# Mutating an antibody Fv against a Bacteroidota protein

The target is a secretion system C-terminal sorting domain-containing protein from Bacteroidota.

Target sequence: MLRFGTEIVNFIQNNNIMKQKLLFLFFLISSFVFSQTTHQYPWNMQSTNQTINIEIGDTVVWTWGSGTHNLISTGGVESFDSGYHGTGHVFSHTFNLVGSTTFTCSPHASMYGVVNVTDPLSVNDYNIIQLDVYPNPAFDIVNIKLNTLNEDADLEIYNMLGKVVMKKSYDLNAESLSIDISEFATGVYILKVSNSESTSYKRFIKK

Starting Fv, numbered sequentially along each chain: VH: DVQLQESGPSLVKPSQTLSLTCSVTGDSLTSDDFSWIRKFPGNRLEYMGFVAEDGTNVYNPSLKSRISITRDTSKNQYYLDLNSVTTEDTATYYCANNFLQYWGQGTLVTVSA VL: DIVLTQSPATLSVTPGNSVSLSCRASQSISDNLHWYQQKSHESPRLLIKYASTRLSGIPSRFSGSGSGTDFTLSINSVETEDFGMYFCQQSRRMPFTFGGGTKLEIK

Predicted complex (target, then binder):
Amino acid sequence: MLRFGTEIVNFIQNNNIMKQKLLFLFFLISSFVFSQTTHQYPWNMQSTNQTINIEIGDTVVWTWGSGTHNLISTGGVESFDSGYHGTGHVFSHTFNLVGSTTFTCSPHASMYGVVNVTDPLSVNDYNIIQLDVYPNPAFDIVNIKLNTLNEDADLEIYNMLGKVVMKKSYDLNAESLSIDISEFATGVYILKVSNSESTSYKRFIKK
Amino acid sequence: DVQLQESGPSLVKPSQTLSLTCSVTGDSLTSDDFSWIRKFPGNRLEYMGFVAEDGTNVYNPSLKSRISITRDTSKNQYYLDLNSVTTEDTATYYCANNFLQYWGQGTLVTVSA
Amino acid sequence: DIVLTQSPATLSVTPGNSVSLSCRASQSISDNLHWYQQKSHESPRLLIKYASTRLSGIPSRFSGSGSGTDFTLSINSVETEDFGMYFCQQSRRMPFTFGGGTKLEIK
């Protein structure tokens, strides 16, 4: 009775593996359901150029110092308006949109700031290499166009065997780059452009 | 306890400047914002503006070209100047803290020739 | 400017009865609405701040309600000392503005 056929043992083992995979999936889901953070700031005549950097879903809580103030958004991705309140008032706003929102106390020009909201699960578009190659197919020359970058980039061209057939550095000051491929064999090539933060690939055909 | 009292002339001629004083006791002008409000004949109230604790001003835009609210923290007094008055400026003038919990008794100012 | 419309303009009531006074804003002011009483020859007296918060020393027969654009001041069992003018005032935007008032008078 304690010895089962191979299929029964495999069934028991497969169910345990499935339970482990399900538990691991629940753990991964739980790891992504993080608590939102609350950020505390004063709101008074010394709140000049108040720069607040938070993550999406976080809440900012402002507490009034002395005097009469409002807190009203003046531009950007979110909108809020506390109305006028006196000392000790607490106003909060939960930020759900990536981007910046400026704010001010309407009667007190020295009181202003900005809330910058980022999403830690997204890639920074400024640092993403956006790469284009033309013409494709190409004959003797391929032109490479990049977005504006914040650092130099490395260019490598691979043939279909994975061999590097060209290396070149891209200078931040260059507007475009032309590469002479007249001596490349006819075929498919992969262009890799990389810097310290990202890598982009583009396929082109040499004829 | 905070107490406010208006003082100044009860009669002003058209085109002159209406000038009022509010004397504050029981609190400092540097620890709150202070306001002027007026009540016209017929029970219409108008918020005129306030002087902030740091001495800066906020005025009703309808009065901005004519109004000045100033203060003297050493005397714990603040002031209303309303330039170029007309008979339509006849009202009872009140001083108050900015959340309008403490009010002066009010002073009637008549503008007539 | 945010216009506050109070109704009725005059409300006649027998002492002991309950009344409701209305204030309607021309745009949403959230809860930034305050109620005042002014009796003859007296200064205005703040009763309710931020729609529903009664100030210390104000009798419990006074209560406020509403948000957005529609606000109500309720007086349960009106007493003879309650007769006079009632004003609403908004603090959402400068300039602060007042309603035209409701006169509460004895029937």
């Amino acid at each position: 009775m304690l010895r089962f056929g191979t299929e029964i043992v495999n069934f028991i083992q497969n169910n345990n593996i499935m339970k482990q995979k399900l538990l691991f999936l629940f753990f991964l889901i739980s790891s992504f359901v993080f608590s939102q953070t609350t950020h505390q700031y004063p709101w008074n005549m010394q709140s000049t150029n108040q720069t607040i950097n938070i993550e999406i879903g976080d809440t900012v809580v402002w507490t009034w110092g002395s005097g009469t103030h409002n807190l009203i958004s003046t531009g950007g991705v979110e909108s809020f308006d506390s109305g006028y309140h006196g000392t000790g008032h607490v106003f909060s706003h939960t930020f759900n949109l990536v981007g910046s929102t400026t704010f001010t106390c309407s009667p007190h020009a020295s009181m202003y700031g900005v809330v910058n909201v980022t999403d830690p699960l997204s890639v920074n578009d400024y640092n993403i290499i956006q790469l284009d190659v033309y013409p494709n197919p190409a004959f003797d020359i391929v032109n490479i166009k990049l977005n504006t970058l914040n650092e130099d980039a490395d260019l490598e061209i691979y043939n279909m065997l994975g061999k590097v057939v060209m290396k070149k550095s891209y200078d931040l000051n260059a507007e475009s780059l032309s590469i002479d491929i007249s001596e490349f064999a006819t075929g498919v090539y992969i262009l890799k452009v990389s810097n310290s933060e990202s890598t982009s690939y583009k396929r082109f055909i040499k004829k | 306890d905070v107490q406010l009292q208006e003082s100044g002339p009860s009669l002003v001629k058209p085109s002159q400047t209406l000038s009022l004083t509010c004397s504050v006791t029981g609190d400092s002008l540097t620890s709150d914002d202070f306001s002027w409000i007026r009540k016209f004949p017929g029970n219409r109230l108008e918020y005129m503006g306030f002087v902030a604790e740091d001495g800066t001003n906020v005025y009703n835009p309808s009065l901005k070209s004519r109004i000045s609210i100033t203060r003297d923290t050493s005397k714990n007094q603040y002031y209303l100047d309303l330039n170029s008055v007309t008979t339509e400026d006849t009202a009872t003038y009140y001083c108050a803290n900015n959340f309008l919990q403490y009010w002066g008794q009010g002073t009637l100012v008549t503008v007539s020739a | 400017d945010i216009v506050l419309t109070q109704s009725p303009a005059t409300l006649s009531v027998t002492p002991g009865n309950s009344v409701s006074l209305s204030c309607r804003a021309s745009q949403s002011i959230s809860d930034n609405l305050h109620w005042y009483q002014q009796k003859s020859h007296e200064s205005p007296r703040l009763l309710i701040k931020y729609a529903s918060t009664r100030l210390s020393g104000i009798p419990s027969r006074f209560s406020g309600s509403g948000s957005g654009t529609d606000f109500t001041l309720s007086i349960n069992s009106v007493e003879t000392e309650d007769f006079g003018m009632y004003f609403c005032q908004q603090s959402r935007r400068m300039p602060f503005t007042f309603g035209g008032g409701t006169k509460l008078e004895i029937k």

All structures and binding changes here are computed predictions, not measurements.

## Candidate 1: heavy-chain A to T at position 52 and V to H at position 58

In CDR-H2, A52 has no steady target contact and V58 rests on target P107. When both mutations are introduced, the predicted complex is weaker, so the starting design remains the running best.

Heavy-chain T52 reaches target H108, and H58 adds a hydrogen bond to the target P107 backbone. Light-chain Y50 loses its bond to target H85, but the contacts do not clearly explain the decline.

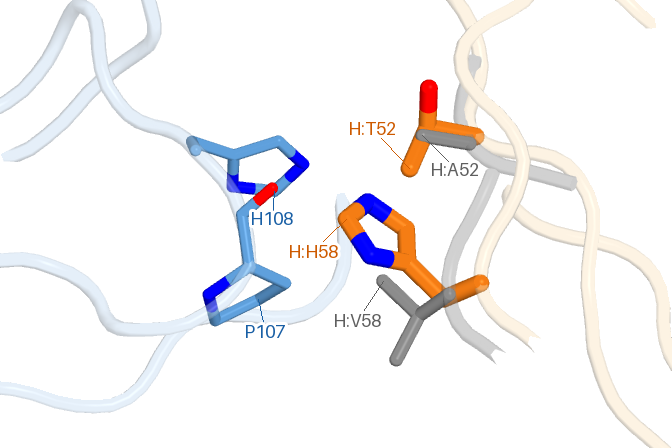
Heavy-chain A to T at position 52 and V to H at position 58, with old side chains gray, new ones orange, and target P107 and H108 blue. In every panel, a dashed line is a polar contact in that particular model; some don't hold up in repeat predictions, and the text doesn't count them.

## Candidate 2: light-chain S to N at position 91 and R to K at position 92

In CDR-L3, S91 shares a backbone-to-backbone hydrogen bond with target Y84. R92 packs against target D81, bonds to its backbone and forms a salt bridge with it. Predicted affinity goes up, and this becomes the running best.

Light-chain N91 adds packing and a second bond to the target Y84 backbone, while K92 holds target D81 without the salt bridge. The longer amide's reach may outweigh that loss and some lost heavy-chain contacts, though neither mutation is tested alone.

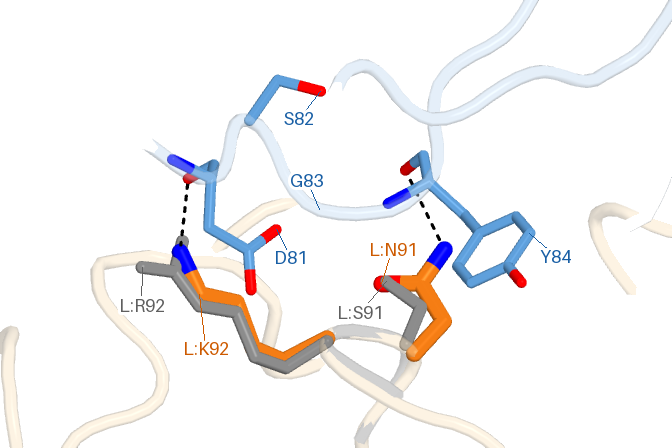
Light-chain S to N at position 91 and R to K at position 92, beside target D81 through Y84.

## Candidate 3: heavy-chain F to Y at position 99, light-chain Y to F at position 50

F99 in CDR-H3 lies against target H85 and G86. Y50 in CDR-L2 touches target H85 and hydrogen-bonds to the target Y84 backbone. Given these mutations, the binder is expected to bind worse than the running best.

Both rings keep their packing, but light-chain F50 has no hydroxyl to bond with, a plausible cause. Heavy-chain E53 also loses its bond to target G67.

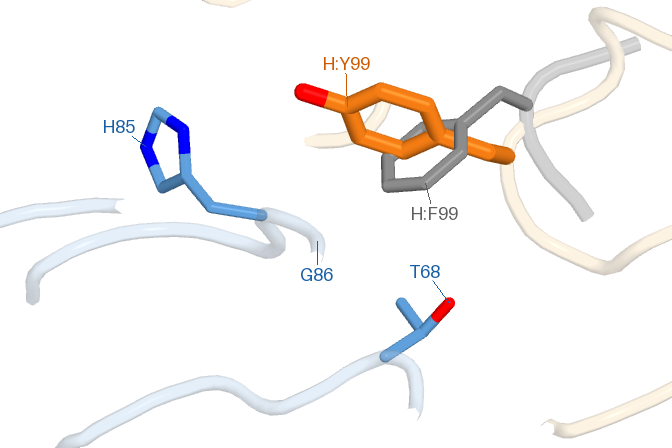
Heavy-chain F to Y at position 99, near target T68, H85 and G86.

## Candidate 4: heavy-chain E to V at position 53, light-chain K to N at position 92

E53 in CDR-H2 and light-chain K92 pack against target G67 and D81 respectively, each bonding to the backbone. With this pair, the modelled binder grips the target far worse.

Both replacements only graze the target. They are probably too short to reach those backbone groups, and bonds gained elsewhere do not compensate.

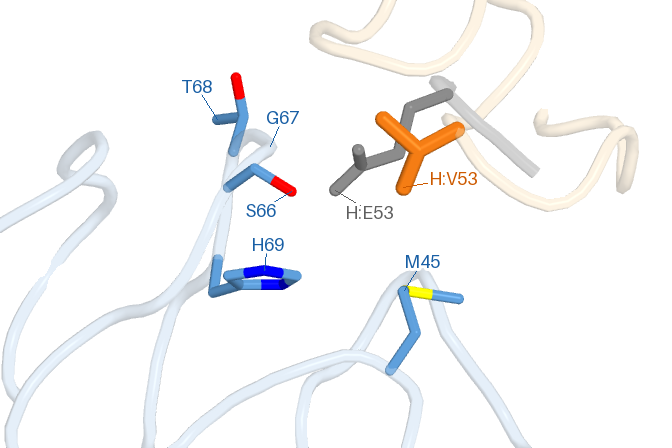
Heavy-chain E to V at position 53, near target M45 and S66 through H69.

## Candidate 5: heavy-chain D to Q at position 33, light-chain Y to T at position 50

D33 in CDR-H1 only brushes target T68, while light-chain Y50 engages target Y84 and H85. Set against the running best, predicted affinity comes out far behind.

Heavy-chain Q33 bonds to the target T68 backbone, but light-chain T50 has no steady contact and light-chain M94 leaves target Y84. Removing the tyrosine likely costs more than the glutamine returns.

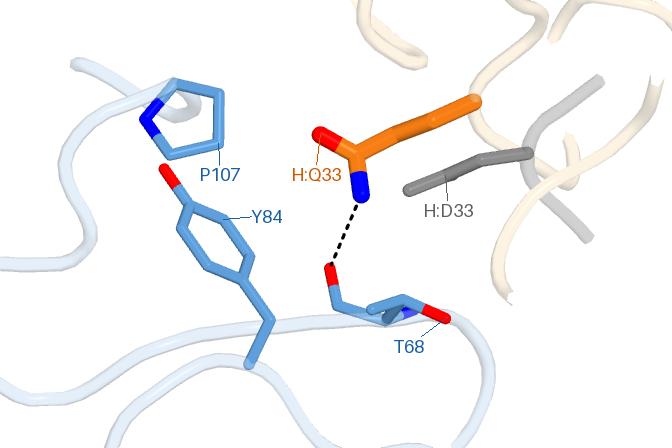
Heavy-chain D to Q at position 33, with target T68, Y84 and P107.

## Candidate 6: heavy-chain S to A at position 31, light-chain Y to E at position 50

S31 in CDR-H1 skims target G67, and light-chain Y50 spans target Y84 and H85. Once these mutations are made, the computed complex is much weaker.

Heavy-chain A31 makes no lasting contact. Light-chain E50 touches and bonds to target H85 but misses the Y84 backbone, suggesting that holding the histidine is not enough.

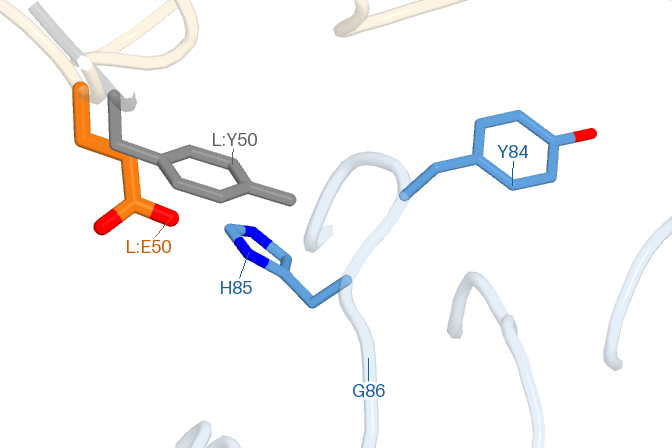
Light-chain Y to E at position 50, beside target Y84, H85 and G86.

## Candidate 7: light-chain D to Q at position 31 and N to V at position 91

D31 in CDR-L1 hardly reaches target H85, whereas N91 both packs against and bonds to target Y84. Predicted affinity drops sharply.

Light-chain Q31 finds no steady partner. V91 keeps a bond to target Y84 through its backbone, but its side chain cannot hydrogen-bond, and neighbouring K92 releases target D81. The branched valine may shift the loop.

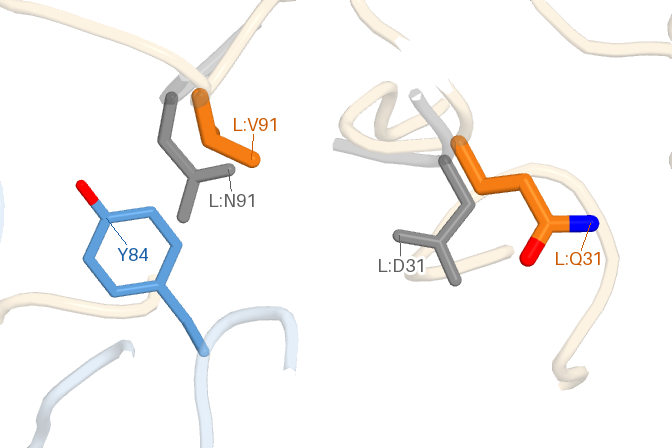
Light-chain D to Q at position 31 and N to V at position 91, near target Y84, with the old binder overlaid on the new pose.

## Candidate 8: heavy-chain S to K at position 31 and A to T at position 52

Heavy-chain S31 grazes target G67, and A52 now sits against target H108. With these mutations, the binder is expected to bind better, and both are carried forward.

Heavy-chain K31 has no steady contact and T52 scarcely meets target H108, but nearby D54 gains a hydrogen bond to that histidine. The benefit may be indirect, through loop positioning. T52 also appears in the weaker candidate 1, so context seems to matter.

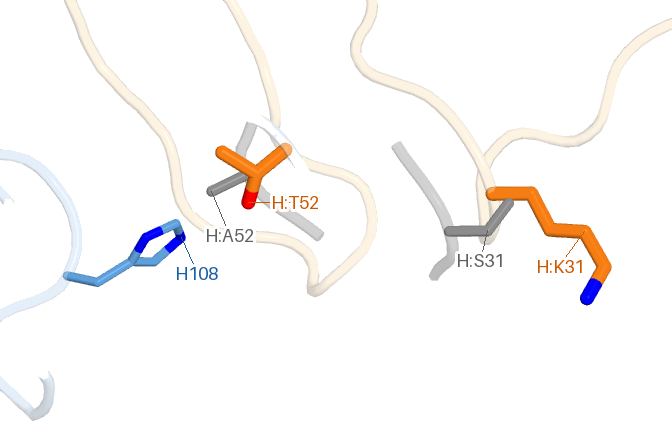
Heavy-chain S to K at position 31 and A to T at position 52, with target H108.

## Candidate 9: heavy-chain V to N at position 58, light-chain N to S at position 91

Heavy-chain V58 contacts target P107, and light-chain N91 bonds to target Y84 through both backbone and side chain. With this pair, the predicted grip is worse.

Heavy-chain N58 preserves the packing, but light-chain S91 keeps only the backbone bond, consistent with the amide being useful. Bonds from light-chain N32 to target Y84 and heavy-chain D54 to target H108 also disappear.

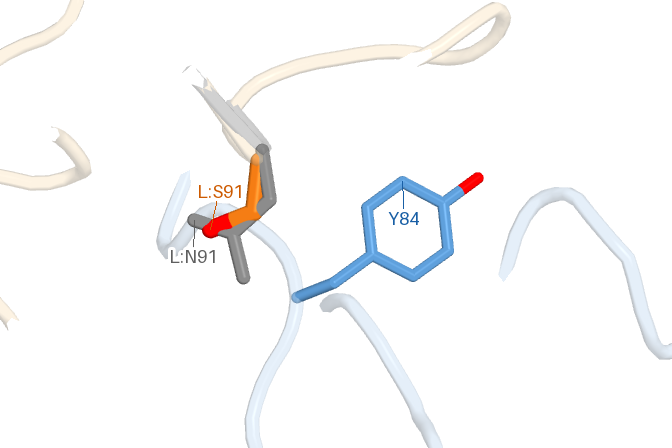
Light-chain N to S at position 91, beside target Y84.

## Candidate 10: light-chain K to N at position 92 and F to A at position 96

In CDR-L3, K92 holds target D81 and F96 presses against target Y84. This candidate's computed affinity trails the running best by a wide margin.

Light-chain N92 merely skims the target, A96 loses contact, and Y50 and N32 lose their bonds to target Y84. Shrinking both side chains probably leaves this target loop poorly supported.

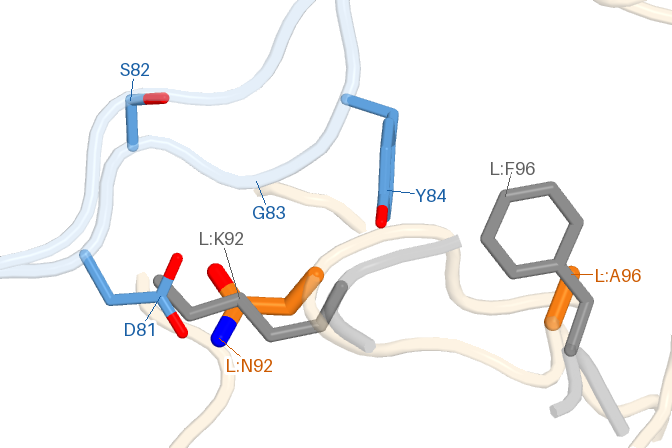
Light-chain K to N at position 92 and F to A at position 96, along target D81 through Y84.

## Candidate 11: heavy-chain E to W at position 53, light-chain Y to S at position 50

Heavy-chain E53 touches and bonds to target S66 and G67, while light-chain Y50 holds target Y84 and H85. When both are replaced, the modelled complex is far weaker.

Heavy-chain W53 retains the packing and bonds to the target S66 backbone. Light-chain S50 has no stable contact, making the missing tyrosine the likelier cause.

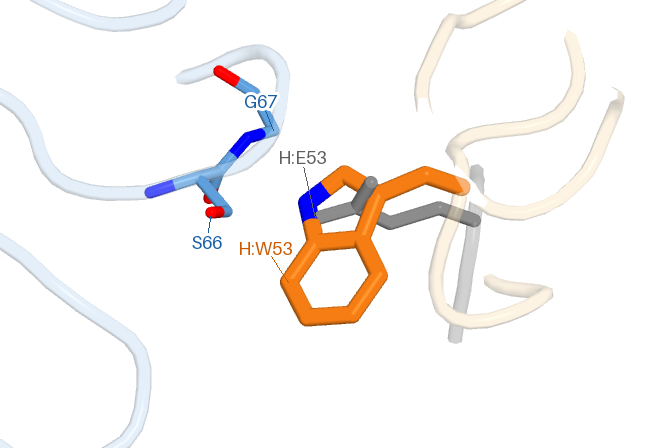
Heavy-chain E to W at position 53, beside target S66 and G67.

## Candidate 12: heavy-chain T to S at position 52 and F to L at position 99

Heavy-chain T52 lightly touches target H108, and F99 covers target T68, H85 and G86. Predicted affinity is roughly flat, so the running best stands.

Heavy-chain S52 bonds to target H108 as D54 lets go, possibly an even trade. Heavy-chain L99 makes only glancing contact, hinting that the aromatic ring is dispensable.

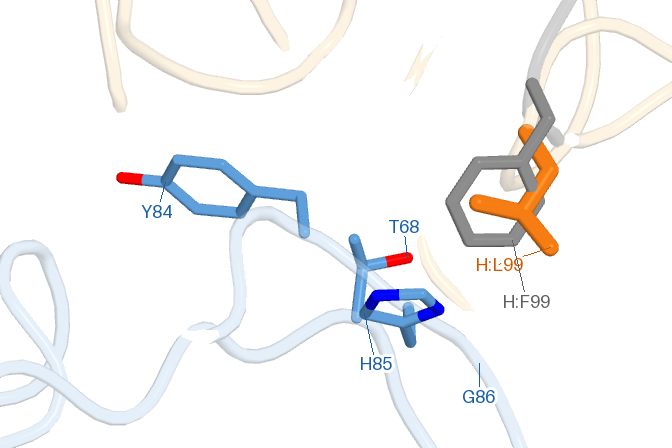
Heavy-chain F to L at position 99, with target T68 and Y84 through G86.

## Candidate 13: heavy-chain V to H at position 58 and F to L at position 99

Heavy-chain V58 leans on target P107, and F99 on target T68, H85 and G86. Given this pair, the binder is predicted to bind better, and it becomes the running best.

Heavy-chain H58 adds a bond to the target P107 backbone, which valine's side chain cannot make, and L99 fits against target T68 and H85. Heavy-chain D32, D33 and F50 gain contacts with target T68, H108 and P107 respectively, while D33 and E53 give up earlier bonds. Comparison with candidate 12 points toward H58, but candidate 1 suggests that any benefit depends on the surrounding residues.

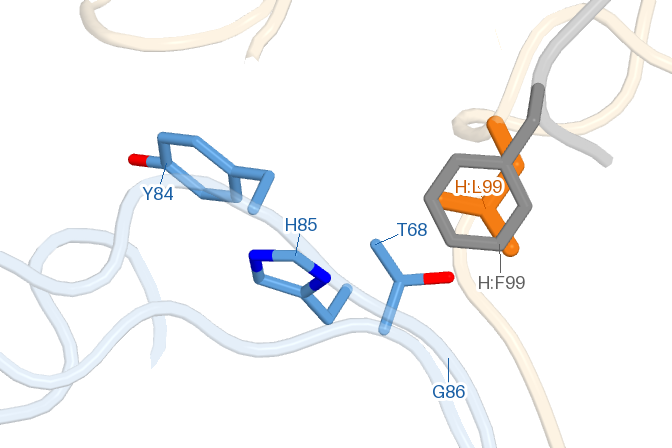
Heavy-chain F to L at position 99, among target T68, Y84, H85 and G86.

## Candidate 14: heavy-chain D to Q at position 32, light-chain Y to R at position 50

D32 in CDR-H1 touches target G67 and bonds to the backbone and side chain of target T68. Light-chain Y50 bonds to target Y84 and H85. With these mutations, the expected grip is far worse.

No reliable pose emerges, so the new contacts are unknown. Disturbing two hydrogen-bonding sites at once may be responsible.

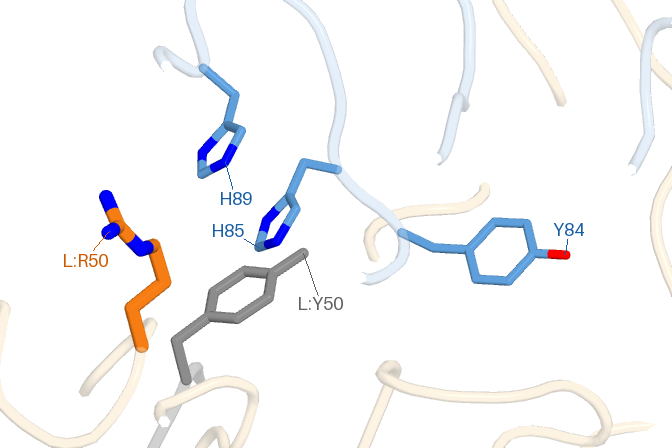
Light-chain Y to R at position 50, with target Y84, H85 and H89.

## Candidate 15: heavy-chain D to F at position 33, light-chain Y to F at position 50

Heavy-chain D33 bonds to target H108, and light-chain Y50 to target Y84 and H85. Against the running best, predicted affinity falls far behind.

Heavy-chain F33 lies against target T68, P107 and H108, while L99 loses its packing. Light-chain F50 still touches target H85 but makes neither bond. Added nonpolar contact apparently cannot replace the lost interactions.

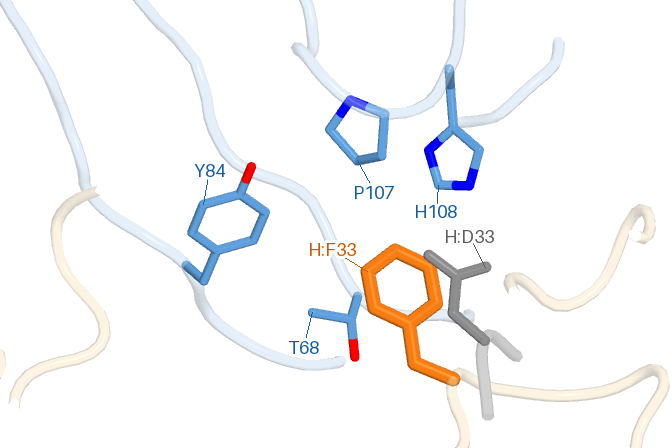
Heavy-chain D to F at position 33, among target T68, Y84, P107 and H108.

## Candidate 16: heavy-chain T to P at position 52 and D to E at position 54

In CDR-H2, T52 now rests on target P107 and H108, and D54 on target M45. When these mutations are introduced, the predicted complex is much weaker.

Heavy-chain E54 still meets target M45, but P52 retains only target H108. Heavy-chain H58 loses its bond to target P107, and E53 leaves target M45. Proline's constrained backbone may distort the loop.

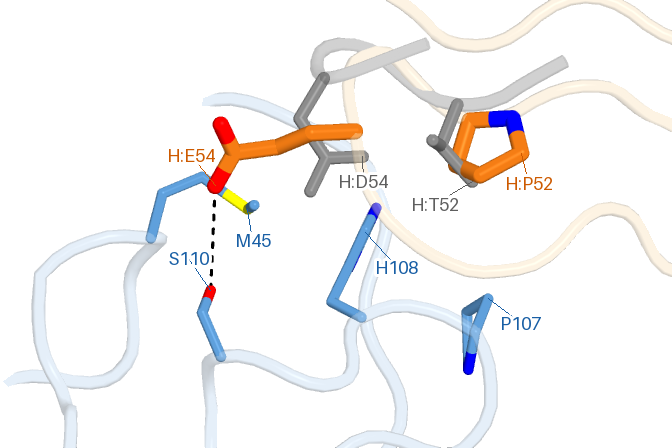
Heavy-chain T to P at position 52 and D to E at position 54, near target M45, P107 and H108.

## The overall best

Candidate 13 is the overall best, with a confidently modelled interface and far better predicted binding than the start. It carries the mutations of candidates 2, 8 and 13: light-chain N91 and K92, and heavy-chain K31, T52, H58 and L99.

Final sequence: VH: DVQLQESGPSLVKPSQTLSLTCSVTGDSLTKDDFSWIRKFPGNRLEYMGFVTEDGTNHYNPSLKSRISITRDTSKNQYYLDLNSVTTEDTATYYCANNLLQYWGQGTLVTVSA VL: DIVLTQSPATLSVTPGNSVSLSCRASQSISDNLHWYQQKSHESPRLLIKYASTRLSGIPSRFSGSGSGTDFTLSINSVETEDFGMYFCQQNKRMPFTFGGGTKLEIK

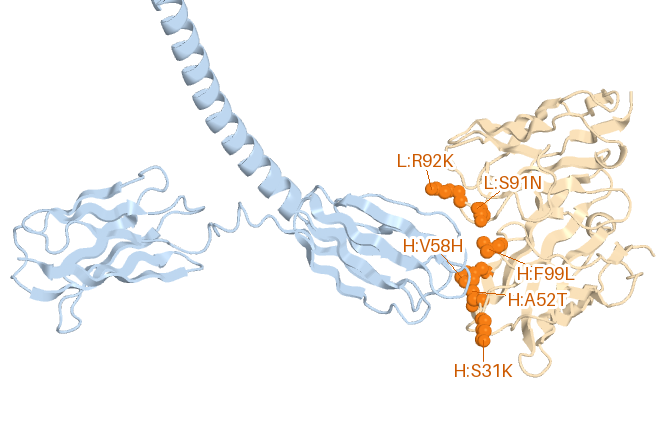
The final complex, with the target pale blue, the binder pale orange and mutated side chains as orange spheres.

## What this target wants

The predictions favor a light chain that hydrogen-bonds to the target backbone at D81 and Y84 while packing around Y84 and H85. Light-chain position 50 suits tyrosine, which supplies both ring and hydroxyl, and every candidate replacing it fares worse. Position 91 suits an asparagine amide, and 92 a long, basic side chain. Light-chain R93 forms the salt bridge to target D81, while hydrophobic M94 and F96 support target Y84.

On the heavy chain, the predictions favor short hydrogen-bonding aspartates at 32 and 33, facing target T68 and H108. Heavy-chain F50, a compact T52 and a hydrogen-bonding H58 gather around target P107, while E53 and D54 meet target M45. Heavy-chain position 99 accepts hydrophobic leucine or phenylalanine.

They disfavor shortening light-chain 92 or 96, valine at light-chain 91 or heavy-chain 53, larger residues at heavy-chain 32 or 33, and proline at heavy-chain 52. Because every mutation is tested in a pair, these single-position preferences remain inferences.